The target is a DUF669 domain-containing protein from Alicyclobacillus macrosporangiidus: MGQWSNRLRRFDSAYQQSEAATNQLPDGRYKVEIERAEIRPNPFSGDLELALDLAIIEGDYTDRHIFKRHNLEQEQRFPFLKGDLETCGLSLNTLSELEDRLDELVGVALEVSLRTV

The starting design is a 93-residue minibinder: NAAREFFERNREYYDEVQQRAAERLRNYSPEDYEALLEEAVRRFRRRAGRTGEPAQERFAYMRENPGLLVAIYLRMLPGLDDDDDEDVEFFFQ

The predicted pose of the binder on its target:
Amino acid sequence: MGQWSNRLRRFDSAYQQSEAATNQLPDGRYKVEIERAEIRPNPFSGDLELALDLAIIEGDYTDRHIFKRHNLEQEQRFPFLKGDLETCGLSLNTLSELEDRLDELVGVALEVSLRTV
Amino acid sequence: NAAREFFERNREYYDEVQQRAAERLRNYSPEDYEALLEEAVRRFRRRAGRTGEPAQERFAYMRENPGLLVAIYLRMLPGLDDDDDEDVEFFFQ
């Protein structure tokens, strides 16, 4: 039981000062590329959503992912959806055409700001 | 039952999600699967509780269908709780 304690004690300061690894990214700006875009039902809202998978493409967190979702059935959210799509270069005339144009989002590079609320 | 109708209305999607989950889970030990299920239930209960009664009814349906619950969790796991605690703002080039 105790035979390892003396051997490990030289690492106590470094261990105490270390931070636990987490899946959570620090707040900040990230350059990303849309790796996947999907329309899917969300069982919590009961509505269809646009789900975006954003892969970080440079910096210390390369290959980590940021996810963003847009509810597609709440009209008050449409201005935010439209703004984000236009930032990605997609101007829809109608919402119903989104499904056929999802592939235009894949590969789009942009900068995002991640902020913990 | 409105929860059953929701999952039946979206059956094609959830059949695909379950099939992909089965592929990912084929190498899980029973212990690893049980841990995944416990985590999925914990996170989904919390999300449904803060969302409202229709979400809680759909969670209850998933509780009775644990293969479906785990499959949905695996599909949505990346970023499931992040949207509630984080803002992501898009800036272009």

The site has two main parts. The binder's helices surround the target's Pro41, Pro43 and Phe44, while its C-terminal strand pairs with the target strand running from Glu111 to Arg115. All structures and outcomes here are computed predictions, with no binding measurements behind them. Each candidate changes the incumbent, the best binder so far, and is compared with it.

## Candidate 1

The changes are Tyr14Ile, Arg58Tyr and Phe90Leu. Tyr14 touches target Pro41, Arg58 hydrogen-bonds to the target backbone at Pro43 and Phe44, and Phe90 fills a pocket including target Leu52, Leu54 and Leu110.

The modelled interface deteriorates sharply. Ile14 loses contact, Tyr58 lacks arginine's hydrogen bonds, and Leu90 moves toward target Ile66 and Leu114. Any of these could contribute.

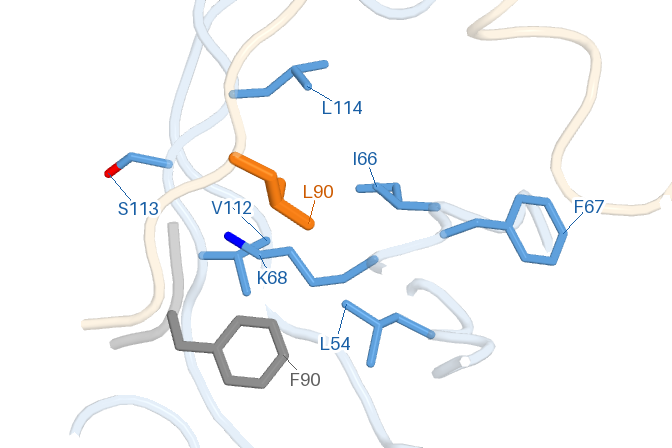
Phe90Leu near target Leu54, Lys68 and Val112, with the old binder overlaid on the new pose: old side chain gray, new orange, target blue. Only one of the repeated predictions is pictured each time, with dashes for its possible hydrogen bonds; the text counts only contacts that most of the models share.

## Candidate 2

Tyr13Phe, Leu80Met and Asp83Trp come together. Tyr13 hydrogen-bonds to target Glu38, Leu80 grazes target Phe44 and Arg69, and Asp83 has no stable partner.

By the model, binding becomes less likely. Trp83 reaches target Leu25 and Leu114, but Phe13 lacks the bonding hydroxyl, and binder Asp87 loses its bonds to target Arg115. The losses may outweigh the new packing.

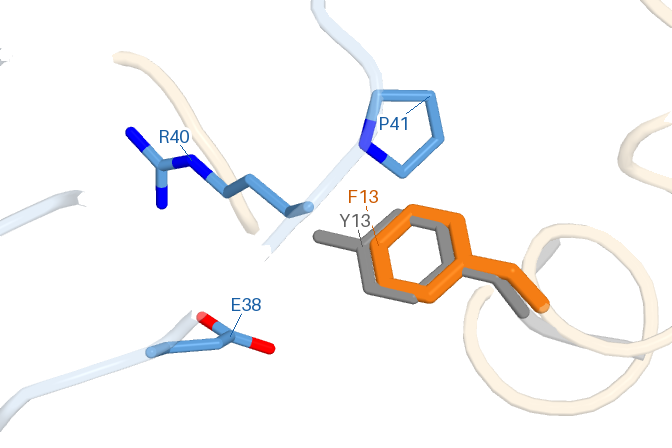
Tyr13Phe beside target Glu38, Arg40 and Pro41.

## Candidate 3

Next are Phe6Trp, Val88Leu and Phe91Glu. Phe6 rests against target Pro41, Pro43 and Gly46, Val88 against target Ile66, Lys68 and Val112, and Phe91 pairs with target Glu111.

The set is predicted to be tolerated, but is not kept. Trp6 adds a hydrogen bond to target Gly46, and the pose shifts, pairing Glu91 with target Ser113. Strand pairing relies on backbone atoms, so a new register may compensate for the old.

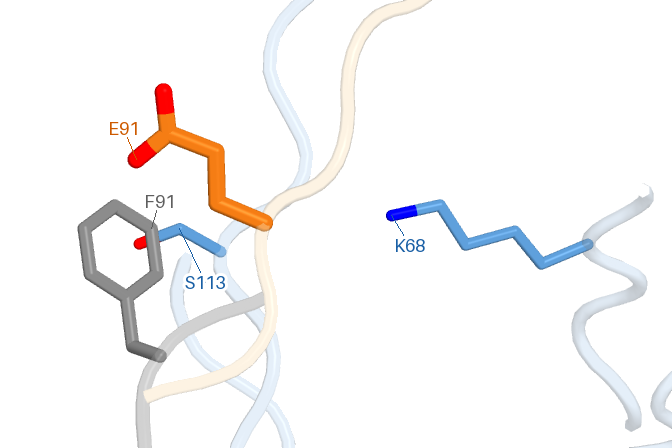
Phe91Glu with target Lys68 and Ser113, the old binder overlaid on the new pose.

## Candidate 4

Arg58Trp replaces the third helix's hydrogen-bond donor to the target backbone at Pro43 and Phe44.

The change is predicted to be severely damaging, and the binder cannot be placed reliably. A rigid aromatic side chain probably cannot match arginine's reach and bonding geometry, which also fits Tyr58 in candidate 1.

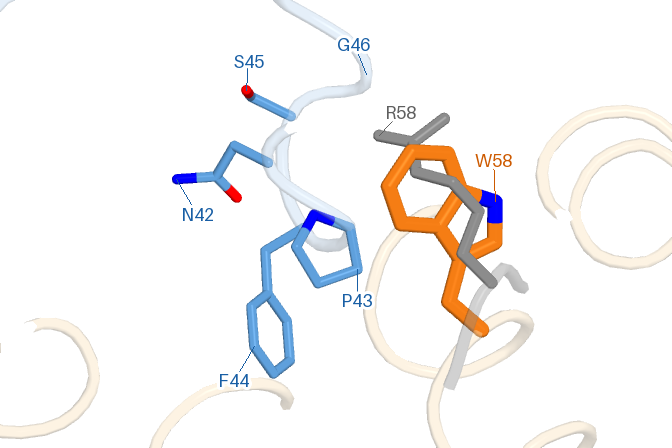
Arg58Trp by the target loop from Asn42 to Gly46.

## Candidate 5

Glu86Tyr, Asp87Glu and Gln93Met alter the strand and tail. Glu86 touches target Leu114, Asp87 forms a salt bridge with target Arg115, and Gln93 brushes target Ala109.

The modelled interface improves, and this becomes the incumbent. Tyr86 hydrogen-bonds to target Gln24 and covers Leu114 and Thr116. Glu87 preserves the salt bridge, while Met93 lies against target Ala109, Leu110 and Glu111. Added packing at both ends of the strand plausibly helps, though the credit cannot be divided.

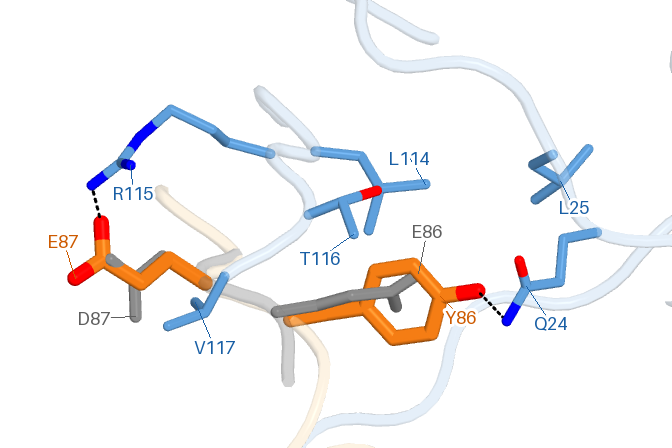
Glu86Tyr and Asp87Glu with target Gln24, Leu114, Arg115 and Thr116.

## Candidate 6

Phe92Pro changes a residue just past the strand that touches target Thr87.

This binder is more likely to bind, by the model, and takes over as incumbent. Pro92 touches the same threonine, so contacts do not explain the gain. Proline's restricted backbone may steady the tail.

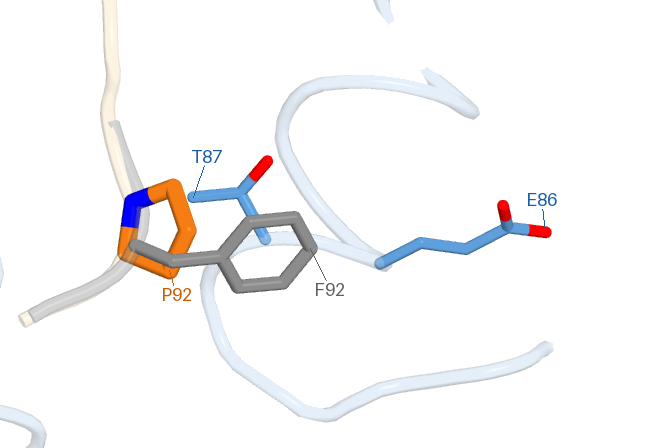
Phe92Pro next to target Glu86 and Thr87.

## Candidate 7

The changes are Ala55Pro, Asp82Tyr and Phe91Tyr. Ala55 meets target Phe44, Asp82 skims target Phe67, and Phe91 lies over target Arg29 and Glu111 to Ser113.

Binding becomes far less likely, by the model, and no dependable pose emerges. Proline may disturb the third helix, but the other changes remain suspects.

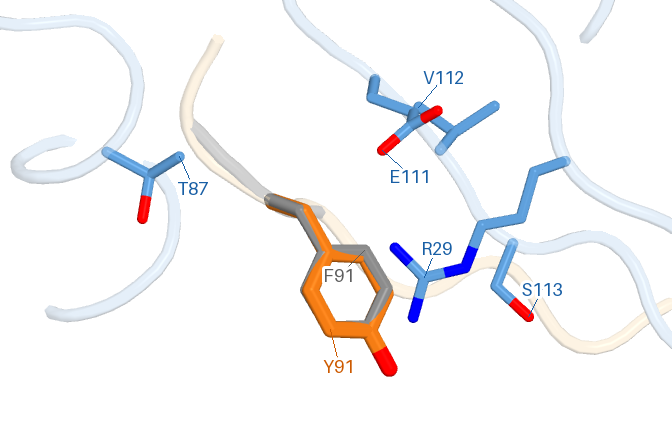
Phe91Tyr near target Arg29, Glu111, Val112 and Ser113.

## Candidate 8

Phe6Tyr adds a hydroxyl to the ring touching target Pro41, Pro43 and Gly46.

The prediction is that this is damaging. Tyr6 hydrogen-bonds to the backbone of target Asn42 but leaves Pro41, and binder Phe7 and Met62 lose target Pro43. Satisfying the hydroxyl may displace the surrounding packing. Size alone seems an unlikely cause, given Trp6 in candidate 3.

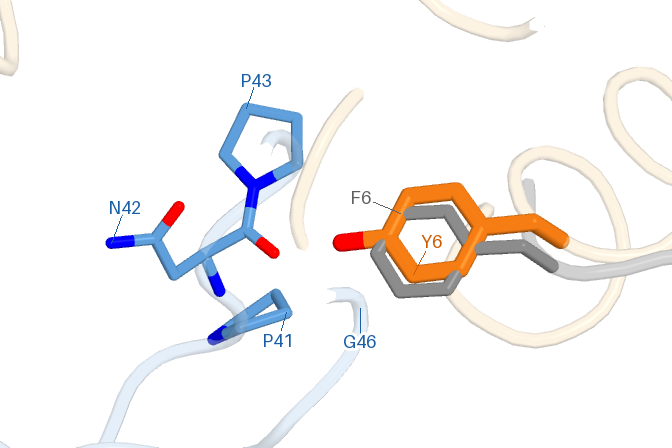
Phe6Tyr with target Pro41, Asn42, Pro43 and Gly46.

## Candidate 9

Arg9Asn, Tyr86His and Val88Asp are combined. Arg9 grazes target Gly46, Tyr86 contacts target Gln24, Leu114 and Thr116, and Val88 nestles by target Ile66, Lys68 and Val112.

Here the modelled interface deteriorates. Asn9 has no lasting contact, His86 gives up tyrosine's partners, and Asp88 loses target Ile66. Reduced packing and a charge in a partly nonpolar spot are plausible causes.

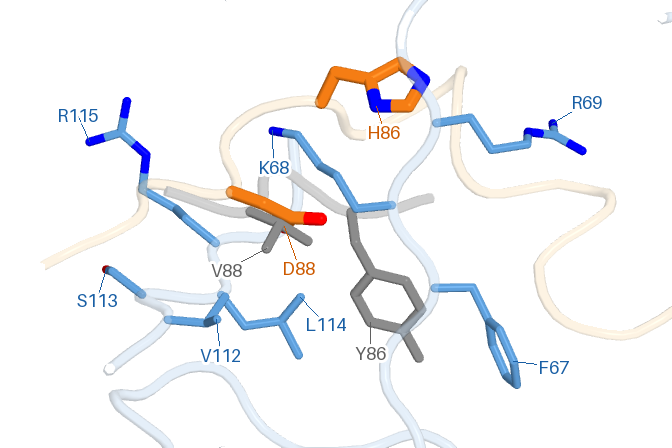
Tyr86His and Val88Asp near target Lys68, Val112 and Leu114.

## Candidate 10

This candidate carries Asn10Phe, Glu87Val and Phe90Leu. Asn10 touches target Pro41, Glu87 pairs with target Arg115, and Phe90 occupies its pocket.

The predicted likelihood of binding holds level, and the incumbent stays. Phe10 adds target Leu48, Val87 keeps the backbone pairing without the salt bridge, and Leu90 fills less of the pocket. Gains may offset losses, and Leu90 need not explain candidate 1.

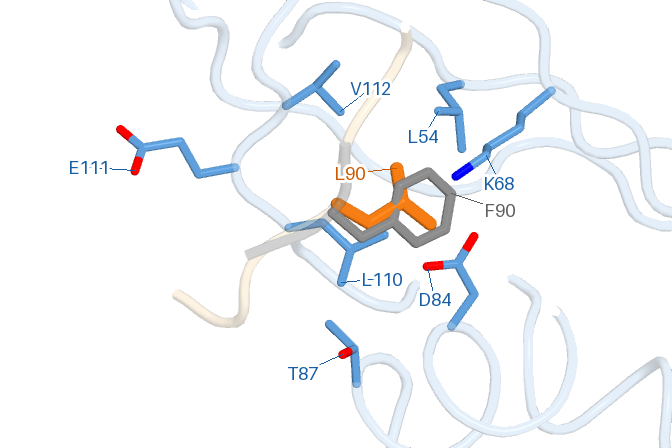
Phe90Leu among target Leu54, Lys68, Asp84 and Leu110.

## Candidate 11

Arg20Trp changes a first-helix residue with no regular target contact.

It is predicted to be tolerated and is not adopted. Trp20 also finds no partner, so its large ring probably has nothing to contribute.

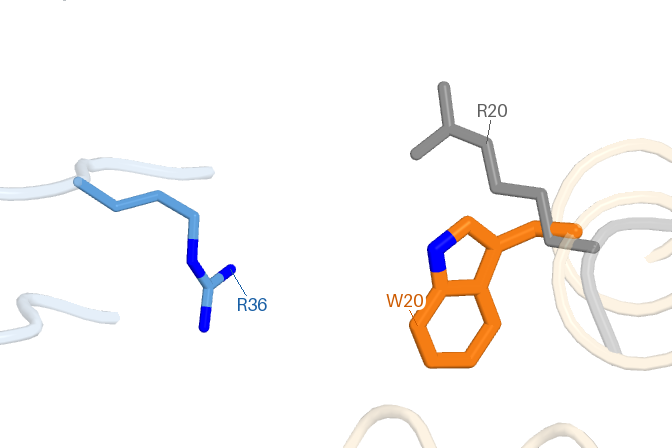
Arg20Trp with target Arg36.

## Candidate 12

Phe6Tyr is joined by Ile72Gln and Asp82Val. Phe6 sits against the target's prolines, while Ile72 and Asp82 lightly touch target Pro43 and Phe67, respectively.

The model predicts heavy damage. Tyr6 again leaves target Pro41, Gln72 contacts target Pro43, and Val82 has no partner. Hydrogen bonds to target Arg69 and Gln24 are lost elsewhere. The drop exceeds that of Phe6Tyr alone, suggesting an added cost from one or both companions.

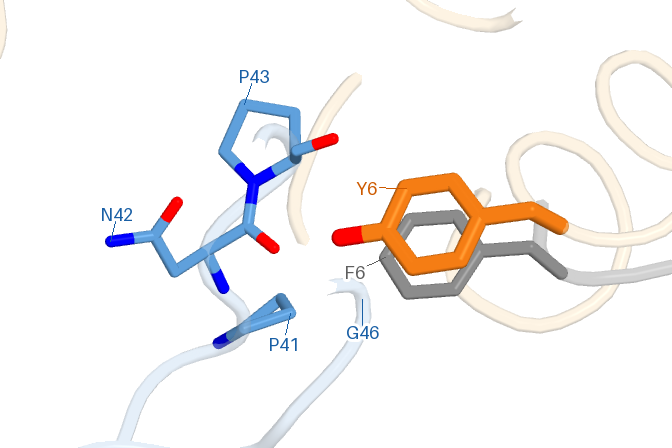
Phe6Tyr against target Pro41, Asn42, Pro43 and Gly46.

## Candidate 13

The changes are Phe44Trp, Val88Glu and Glu89Asp. Binder Phe44 meets target Phe44, Val88 contacts target Ile66, Lys68 and Val112, and Glu89 pairs with target Ser113.

The modelled interface deteriorates greatly. Trp44 and Asp89 keep their partners, but Glu88 loses target Ile66 and Val112, and packing around the target loop thins. Charge at 88 or extra bulk at 44 could be responsible.

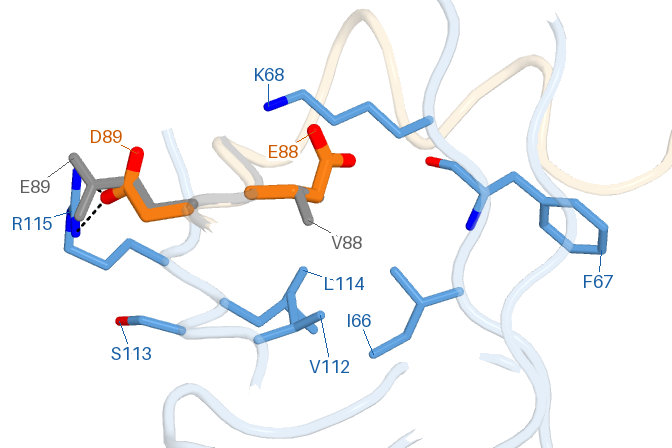
Val88Glu and Glu89Asp with target Ile66, Lys68, Val112 and Ser113.

## Candidate 14

Thr51Tyr enlarges a second-helix residue touching target Phe44.

The modelled interface is about as good as before, so Thr51 remains. Tyr51 also reaches target Ser45, but this contact apparently adds little.

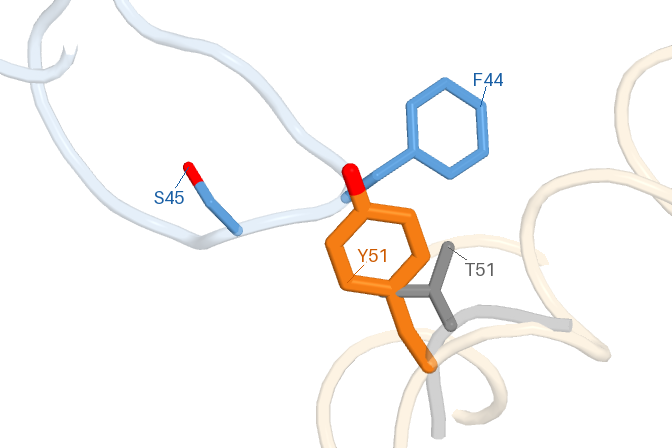
Thr51Tyr beside target Phe44 and Ser45.

## Candidate 15

Glu89Thr removes a charge from the strand residue paired with target Ser113.

The change is predicted to be neutral and is not retained. Thr89 keeps the pairing, probably because it depends only on the backbone.

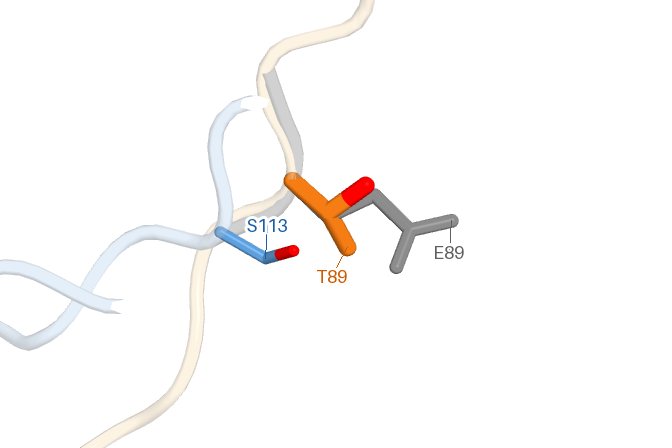
Glu89Thr opposite target Ser113.

## Candidate 16

Arg9Ser, Tyr14Phe and Met62Arg alter residues that respectively graze target Gly46, touch target Pro41 and rest against target Pro43.

This design is much less likely to bind, by the model. Phe14 keeps its contact, but Ser9 and Arg62 have none, and binder Phe7 and Arg58 lose target Pro43. A charge replacing methionine beside Arg58 may unsettle this cluster, although that change is not tested alone.

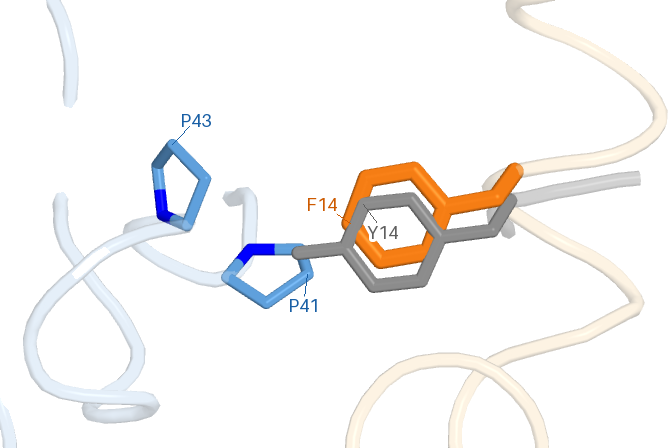
Tyr14Phe near target Pro41 and Pro43.

## What the target wants

The best design is candidate 6, which carries Glu86Tyr, Asp87Glu, Phe92Pro and Gln93Met and is far more likely to bind than the start, by the model: NAAREFFERNREYYDEVQQRAAERLRNYSPEDYEALLEEAVRRFRRRAGRTGEPAQERFAYMRENPGLLVAIYLRMLPGLDDDDDYEVEFFPM

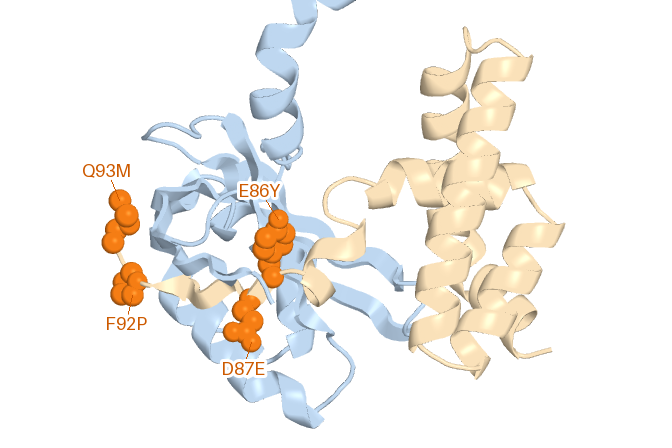
The final complex, target pale blue and binder pale orange, with changed side chains as orange spheres.

Around the target's Pro41 to Phe44, the predictions favor nonpolar packing from binder Phe6, Phe7, Phe44 and Met62, with Arg58 donating hydrogen bonds to the backbone. The clearest changes to avoid are Arg58Trp and Phe6Tyr, each damaging alone in the model.

Along the strand, they favor intact backbone pairing, nonpolar side chains at binder positions 88 and 90, and the combination of Tyr86, Glu87 and Met93, with proline at 92. Positions 20, 51 and 89 accept the substitutions tried without predicted benefit. Acids at 88, arginine at 62 and proline at 55 also look worth avoiding, though each appears only alongside other changes.